The target was the flavodoxin-like domain of coenzyme F420H(2) oxidase from Methanothermobacter thermautotrophicus.

Target sequence: VTVIYDTMHHSTAMMAHAIAEGAMSEGADVRVYYLHEDDRSEIVKDILDSHAIALGAPAIYDEPYPSVGDLLMYLRGLKFNRTGQRRAMVFGSMGGRGGATGTMQKLLADAGFDVMEADEIYYVPNNEELDACFEAGRRLA

Starting antibody Fv, numbered sequentially along each chain: VH: QVQLVQSGAEVKKPGASVKVSCKAFGYTFTLSNVHWVRQAPGQGLEWVGWIKPLTGSTNYAQKFQGRVTMTRDTSISTAYMELSRLRSDDTAVYYCARRDLFQPVLDIWGQGTMVTVSS VL: DIQMTQSPSSVSASVGDRVTIACRASESIYSYLNWYQQRPGKAPQLLIYAASSLQSGVPSRFSGSGSGTDFTLTINSLQPEDFATYYCQQEYSLPWTFGGGTKLEIK

In silico complex, binder last:
């Protein structure tokens, strides 16, 4: 399982943590990437070697942050069409309005992923939202 | 309690190599990445690269590509940075700093290792 | 590479003063900006992340603002321990880059 995230105020990072812990509790080998620390080509290599990914971003209205958008466009360009065998989930924290995870789900589906239901929160996740992320991580494994 | 402790100061001649160590205490070493940042005397900070202790993967600033090697020994929770073909402008304090996988800031820094390159 | 420009390079001030330090990025880094304090002979210490969020344990007299390309660090009511060098750092893209520093000296 490859968990890839961007975050501004650590809310999306908290969700990424819960998802990773959920996947690890099922025995999955989990690799975690922060988009601003890691090189896009290295992230894509691990995605190619993974049966499942989780992609998280902070959102501005209906659009993901540019770092996440750039990765999604790159994945679409590669056309992972052998495919539907890789599962994906999206997650994100919102500053007011939802919808960016819907855009991310559509772009991942266009890239050939089997996309699961998204987890969204507003501002800082509460314990119930983090429990839901943990359970999603378990299912993703 | 959570801390990074670096090896002591080094004096080297041009053309030599130096290997600086950075030992982690008080946290799970493989759940963080280690960054290296240097500071020449009286100068600002310069990012050198990072290593992922879990996998051994590295990323180096282009300026150091081909001269720097970062390694780790997870059995003793220690990261290493080796810089080869030293020049006088490599004289600097070399810091290690950690970034927790889920807290994307450099929150804990080592005390620094002075490397002096003089003929 | 994203270039970070700090101003002023040094400032002289008295205990109790309010000081503002500016940082400018050569392209938009959104809010991926950190501020560090470095006391003489010590490692840098994180003060502010995400342009405006205070790191745990940092006094509330420190504040950050800005987004895009222009950012400020403000220190209200300077204390003796605040005389240090301050660095901004962008973490939007590798290589991560730092401003040239602002040395805050006692008047």
């Amino acid at each position: 399982v490859t968990v890839i995230y961007d975050t501004m105020h650590h809310s999306t990072a908290m969700m990424a943590h819960a998802i990773a812990e959920g996947a690890m509790s099922e025995g999955a080998d989990v690799r975690v990437y922060y988009l601003h620390e890691d090189d896009r080509s290295e992230i894509v290599k691990d995605i190619l070697d993974s049966h499942a990914i989780a992609l998280g971003a902070p959102a501005i209205y209906d659009e993901p942050y540019p770092s996440v958008g750039d990765l999604l466009m790159y994945l679409r360009g590669l056309k992972f069409n052998r495919t539907g065998q890789r599962r994906a989930m999206v997650f994100g924290s919102m500053g007011g309005r939802g919808g960016a995870t819907g855009t991310m789900q559509k772009l991942l589906a266009d890239a050939g992923f089997d996309v699961m239901e998204a987890d969204e929160i507003y501002y800082v996740p509460n314990n119930e939202e983090l429990d839901a992320c943990f359970e999603a991580g378990r299912r993703l494994a | 309690q959570v801390q990074l402790v670096q090896s002591g100061a080094e004096v080297k001649k041009p053309g030599a190599s130096v290997k600086v160590s950075c030992k982690a205490f008080g946290y799970t070493f493989t759940l963080s990445n280690v960054h290296w940042v240097r500071q020449a005397p009286g100068q600002g900070l310069e990012w050198v690269g990072w290593i992922k202790p879990l996998t051994g993967s590295t990323n180096y600033a282009q300026k150091f590509q081909g001269r720097v090697t970062m390694t780790r020994d997870t059995s003793i929770s220690t990261a290493y940075m080796e810089l080869s073909r030293l020049r006088s402008d490599d004289t600097a304090v070399y810091y290690c700093a950690r970034r927790d996988l889920f807290q994307p800031v450099l929150d804990i820094w080592g005390q620094g290792t002075m490397v002096t390159v003089s003929s | 590479d994203i270039q970070m420009t700090q101003s002023p390079s040094s400032v002289s001030a008295s205990v109790g003063d309010r000081v503002t330090i500016a940082c400018r990025a050569s392209e938009s880094i959104y809010s991926y900006l950190n501020w560090y304090q470095q006391r003489p002979g010590k490692a840098p210490q994180l003060l502010i992340y995400a342009a405006s969020s205070l790191q745990s344990g940092v006094p509330s007299r420190f504040s950050g603002s800005g987004s895009g390309t222009d950012f400020t660090l403000t220190i209200n009511s300077l204390q003796p321990e605040d005389f240090a060098t301050y660095y901004c750092q962008q973490e939007y893209s590798l290589p991560w880059t730092f401003g040239g520093g602002t040395k805050l000296e006692i008047k």

All structures and effects on binding described here were inferred by computation, not observed in experiments.

The first candidate, heavy R99K, was expected to be a far weaker binder than the starting design. In CDR-H3, the arginine had formed a salt bridge with target E37, lain against target Y34 and hydrogen-bonded to target Y5. Lysine could not be placed reliably, so its contacts were unknown. Since it kept the positive charge, the site probably depended on arginine's reach and flat guanidinium group as well.

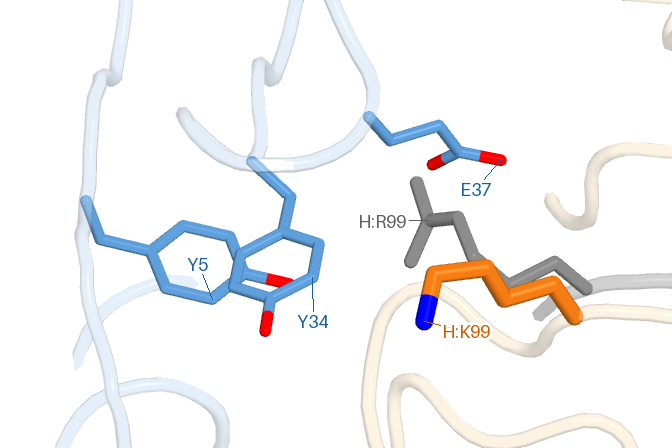
Heavy R99K beside target Y5, Y34 and E37, with the old side chain gray, the new one orange and target residues blue. Dashes in these pictures mark polar contacts in a single prediction; some don't hold up in repeat predictions, and the text doesn't count them.

With heavy H35Y, in CDR-H1, computed binding went down. The histidine had also touched target E37 and hydrogen-bonded to it. No trustworthy pose emerged for the tyrosine, but its longer side chain may not have fitted around that glutamate.

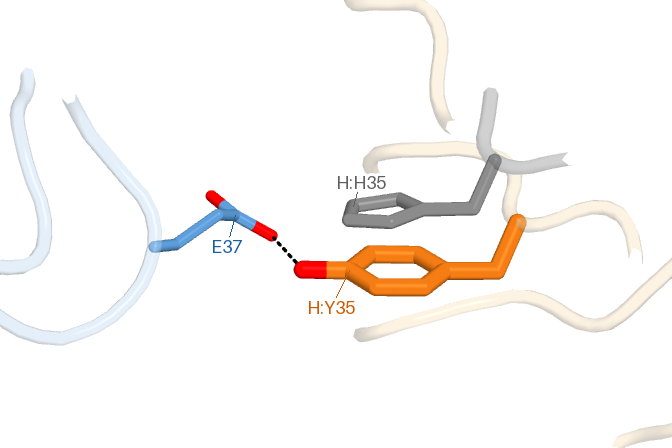
Heavy H35Y, shown with target E37.

Light Y32K, in CDR-L1, decreased predicted affinity. The tyrosine had hydrogen-bonded to target D6 while nestling against target M8, H36 and Y65. A lysine might seem a natural partner for an aspartate, but its position was uncertain, and a flexible chain would probably replace little of the ring's packing.

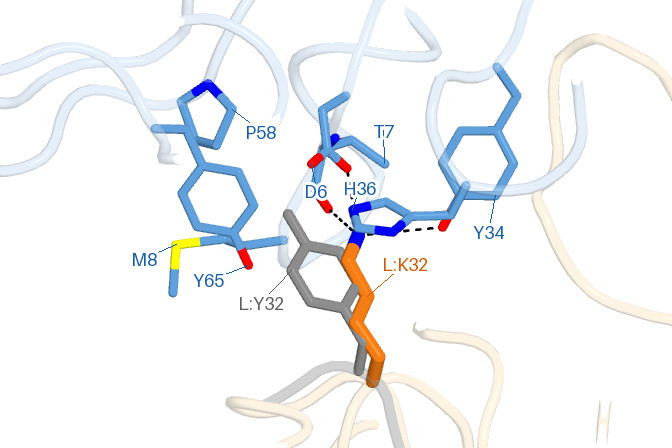
Light Y32K among target residues including D6, M8, H36 and Y65.

Light A50L, in CDR-L2, raised computed binding slightly. Alanine had only grazed target M8 and H9, whereas leucine rested against both and reached target T7, plausibly filling spare room over that loop. The backbone of heavy Q103 gained a hydrogen bond to target Y5, although light S53 lost its bond to target H9 and heavy P104 its contact with target H10. This became the best design so far.

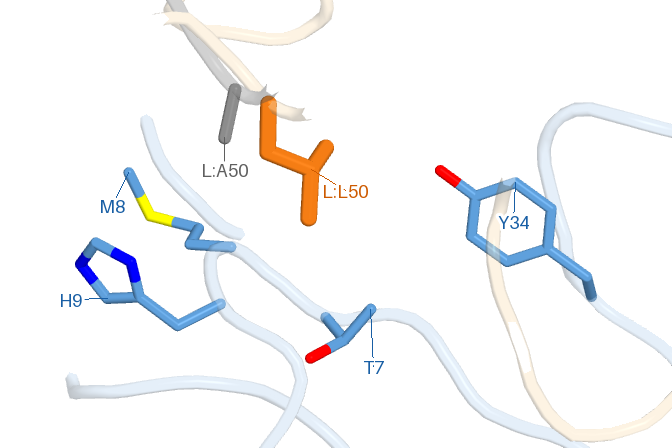
Light A50L with target T7, M8, H9 and Y34.

Adding heavy L54Q, in CDR-H2, left predicted affinity essentially unchanged. Where leucine had hardly reached the target, glutamine hydrogen-bonded to the backbone of target V30 and V32 and leaned on target R31. An amide suits exposed strand backbone, and neighboring heavy K52 and T55 gained contacts too. However, heavy R99 and Q103 lost their hydrogen bonds to target Y5, which may have offset the gains. The change was set aside.

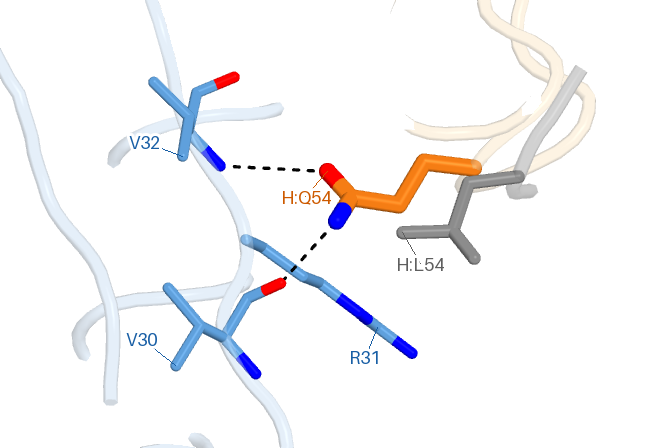
Heavy L54Q alongside target V30, R31 and V32.

The candidate carrying light L94R, in CDR-L3, was expected to be a weaker binder than the best design so far. Leucine had only brushed target H36 and E37, while arginine made a salt bridge with target D39 and a hydrogen bond to the backbone of target E37. But the pose shifted, and hydrogen bonds were lost from heavy W50 to target E37 and from heavy R99 and L101 to target Y5. The new pairing apparently cost more elsewhere than it supplied.

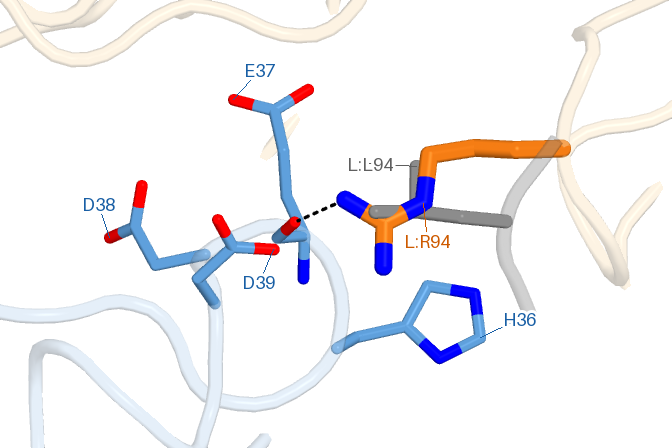
Light L94R with target H36, E37, D38 and D39.

The next candidate combined heavy P53G + heavy L54Q + light S31G, and predicted affinity increased. The glutamine again bonded to the backbone of target V30 and V32, and heavy K52 again engaged target V32 and Y33. Heavy position 53, in CDR-H2, had no stable target contact before or after, and light position 31, in CDR-L1, gave up a marginal one with target M8. Since the glutamine alone had been neutral, one or both glycines may have helped the loops settle, but neither was tested separately. All three changes were carried forward.

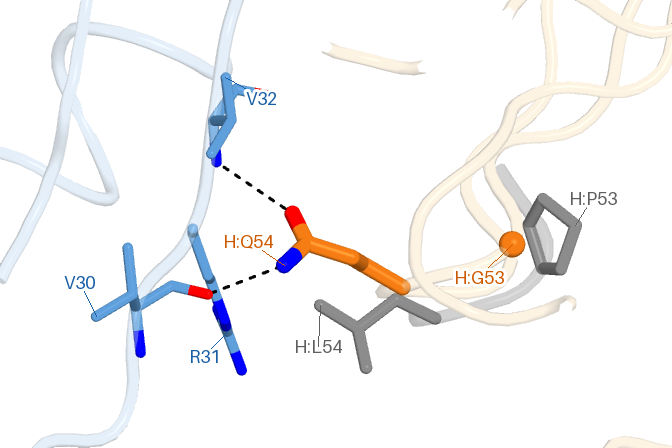
Heavy P53G + heavy L54Q with target V30, R31 and V32.

On that background, heavy Q103Y in CDR-H3 sent computed binding up. The glutamine had been left with only a faint contact to target Y5, whereas tyrosine lay against target H10, a reasonable partner for an aromatic ring. The backbone of heavy F102 also gained a hydrogen bond to that histidine, and heavy T55 gained one to target E42. This candidate became the best design so far.

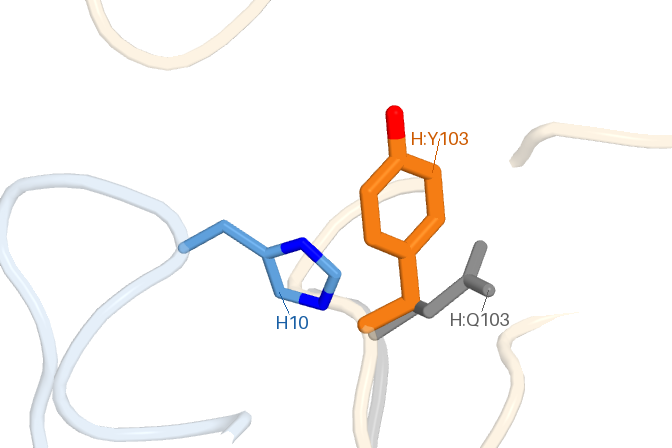
Heavy Q103Y next to target H10.

Heavy Y103S probably decreased predicted affinity. Serine gave up the packing against target H10 and instead made a backbone hydrogen bond to target Y5. Several earlier contacts returned, including that of heavy P104 with target H10, but they seemed not to make up for the missing ring. Tyrosine was kept.

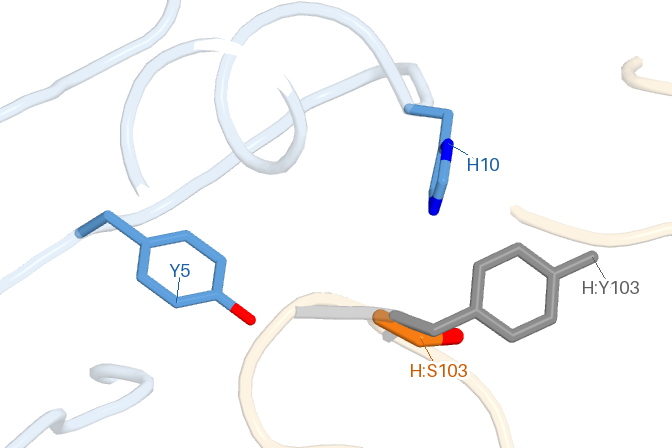
Heavy Y103S with target Y5 and H10.

With heavy Y103E, computed binding stayed about level. Glutamate both touched target H10 and hydrogen-bonded to it, while the backbone bond from heavy F102 to that residue disappeared. Taken with glutamine and serine, this suggested that engaging the histidine mattered more than aromaticity itself. The best design so far retained its tyrosine.

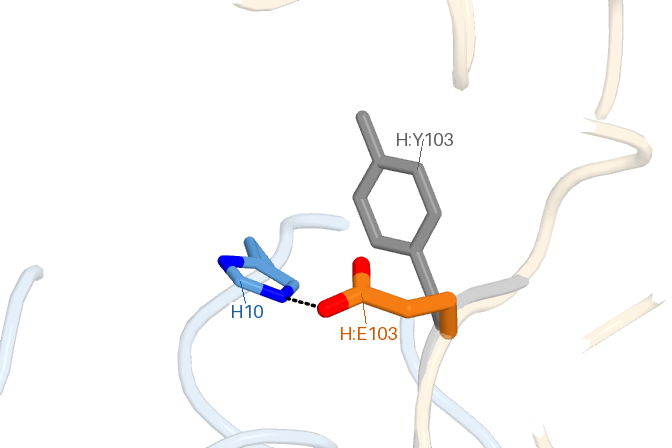
Heavy Y103E beside target H10.

Predicted affinity fell sharply with heavy R99G. Glycine made no lasting target contact, so the salt bridge to target E37 and the packing against target Y34 both vanished. Heavy N33 and H35 also stopped packing against that glutamate, suggesting that the arginine had helped organize its neighbors.

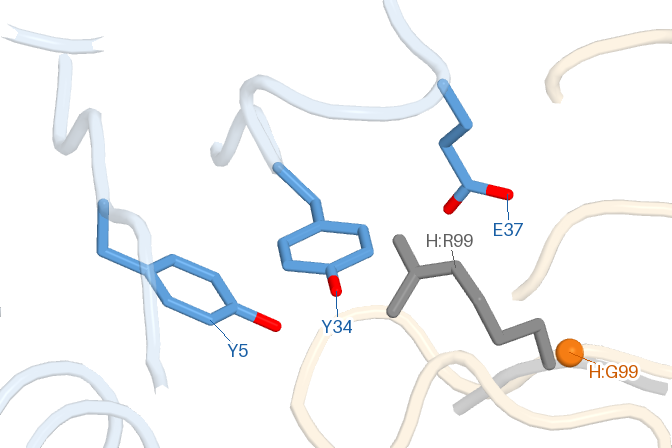
Heavy R99G with target Y5, Y34 and E37.

Heavy R99L was expected to be a much weaker binder too. Leucine offered bulk but nothing to replace arginine's pairing with target E37. That was a likely cause, though the modelled pose was too uncertain to show the new contacts.

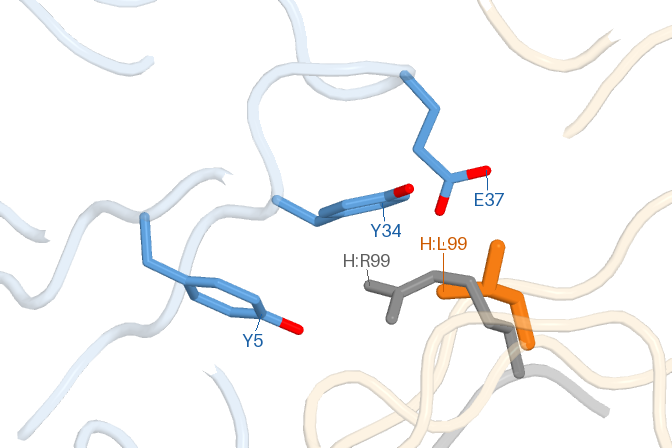
Heavy R99L near target Y5, Y34 and E37.

For heavy S57H + light L50Y + light Y92H, computed binding went down. In CDR-H2, heavy H57 kept serine's hydrogen bond to target E42 and added packing, while light Y50 covered target M8 and H9 as leucine had. In CDR-L3, light H92 kept the backbone bond to target H36 but lost tyrosine's packing there. Hydrogen bonds were traded elsewhere, with those from heavy T55 to target E42 and heavy F102 to target H10 among the losses. The contacts did not single out a culprit, and none of the changes was kept.

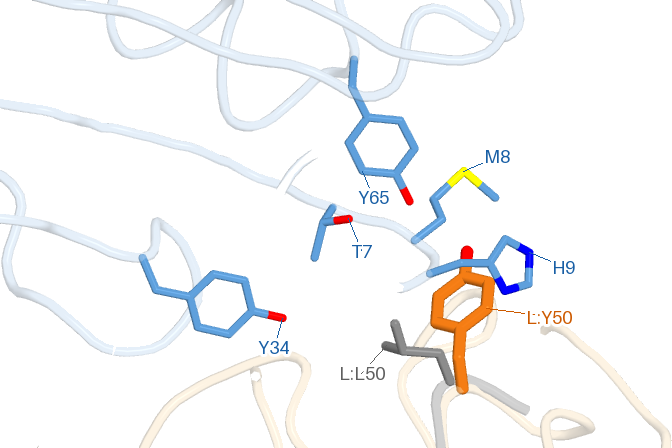
Light L50Y with target T7, M8, H9, Y34 and Y65.

Heavy R99F + light L50A + light S52D produced a large decrease in predicted affinity. Phenylalanine still lay against target Y34 and E37 but could not form the salt bridge. In CDR-L2, alanine surrendered most of leucine's contact with target M8 and H9, and the aspartate only skimmed target H9, where serine had made no stable contact. The other results at heavy position 99 made the lost arginine the leading suspect, although this candidate did not isolate it.

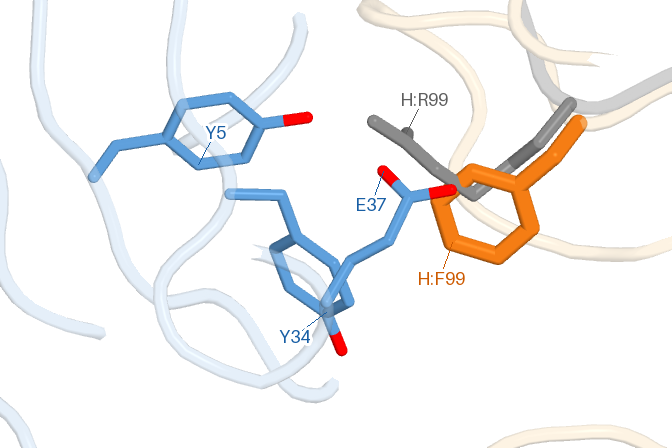
Heavy R99F beside target Y5, Y34 and E37.

The best design overall therefore carried heavy P53G + heavy L54Q + heavy Q103Y + light S31G + light A50L. It was expected to be a far stronger binder than the start, and its interface was predicted with moderate confidence.

Final sequence: VH: QVQLVQSGAEVKKPGASVKVSCKAFGYTFTLSNVHWVRQAPGQGLEWVGWIKGQTGSTNYAQKFQGRVTMTRDTSISTAYMELSRLRSDDTAVYYCARRDLFYPVLDIWGQGTMVTVSS VL: DIQMTQSPSSVSASVGDRVTIACRASESIYGYLNWYQQRPGKAPQLLIYLASSLQSGVPSRFSGSGSGTDFTLTINSLQPEDFATYYCQQEYSLPWTFGGGTKLEIK

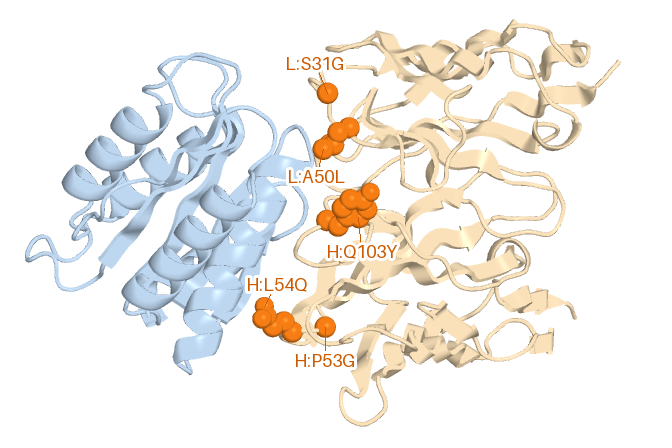
The whole final complex, with the target pale blue, the binder pale orange and side chains that differ from the start as orange spheres.

Above all, the predictions favored preserving the cluster around target E37: arginine at heavy 99 and histidine at heavy 35, accompanied by heavy N33, heavy W50 and light W96. Neither charge alone nor bulk alone stood in for that arginine. They also preferred tyrosine to lysine at light 32, between target D6, M8, H36 and Y65. Heavy F102 covered target A16, H17, A20 and V32 at both the start and the end, but was never varied.

Around this core, predicted affinity benefited slightly from leucine at light 50, over target M8 and H9, and more clearly from a side chain at heavy 103 that engaged target H10, with tyrosine and glutamate about equal. Glutamine at heavy 54, facing the target strand backbone, was favored only in combination with glycines at heavy 53 and light 31. The predictions argued against disturbing the partners of target E37, probably against shrinking heavy 103 to serine, and against adding a salt bridge, as at light 94, that came with a shifted pose and the loss of existing hydrogen bonds.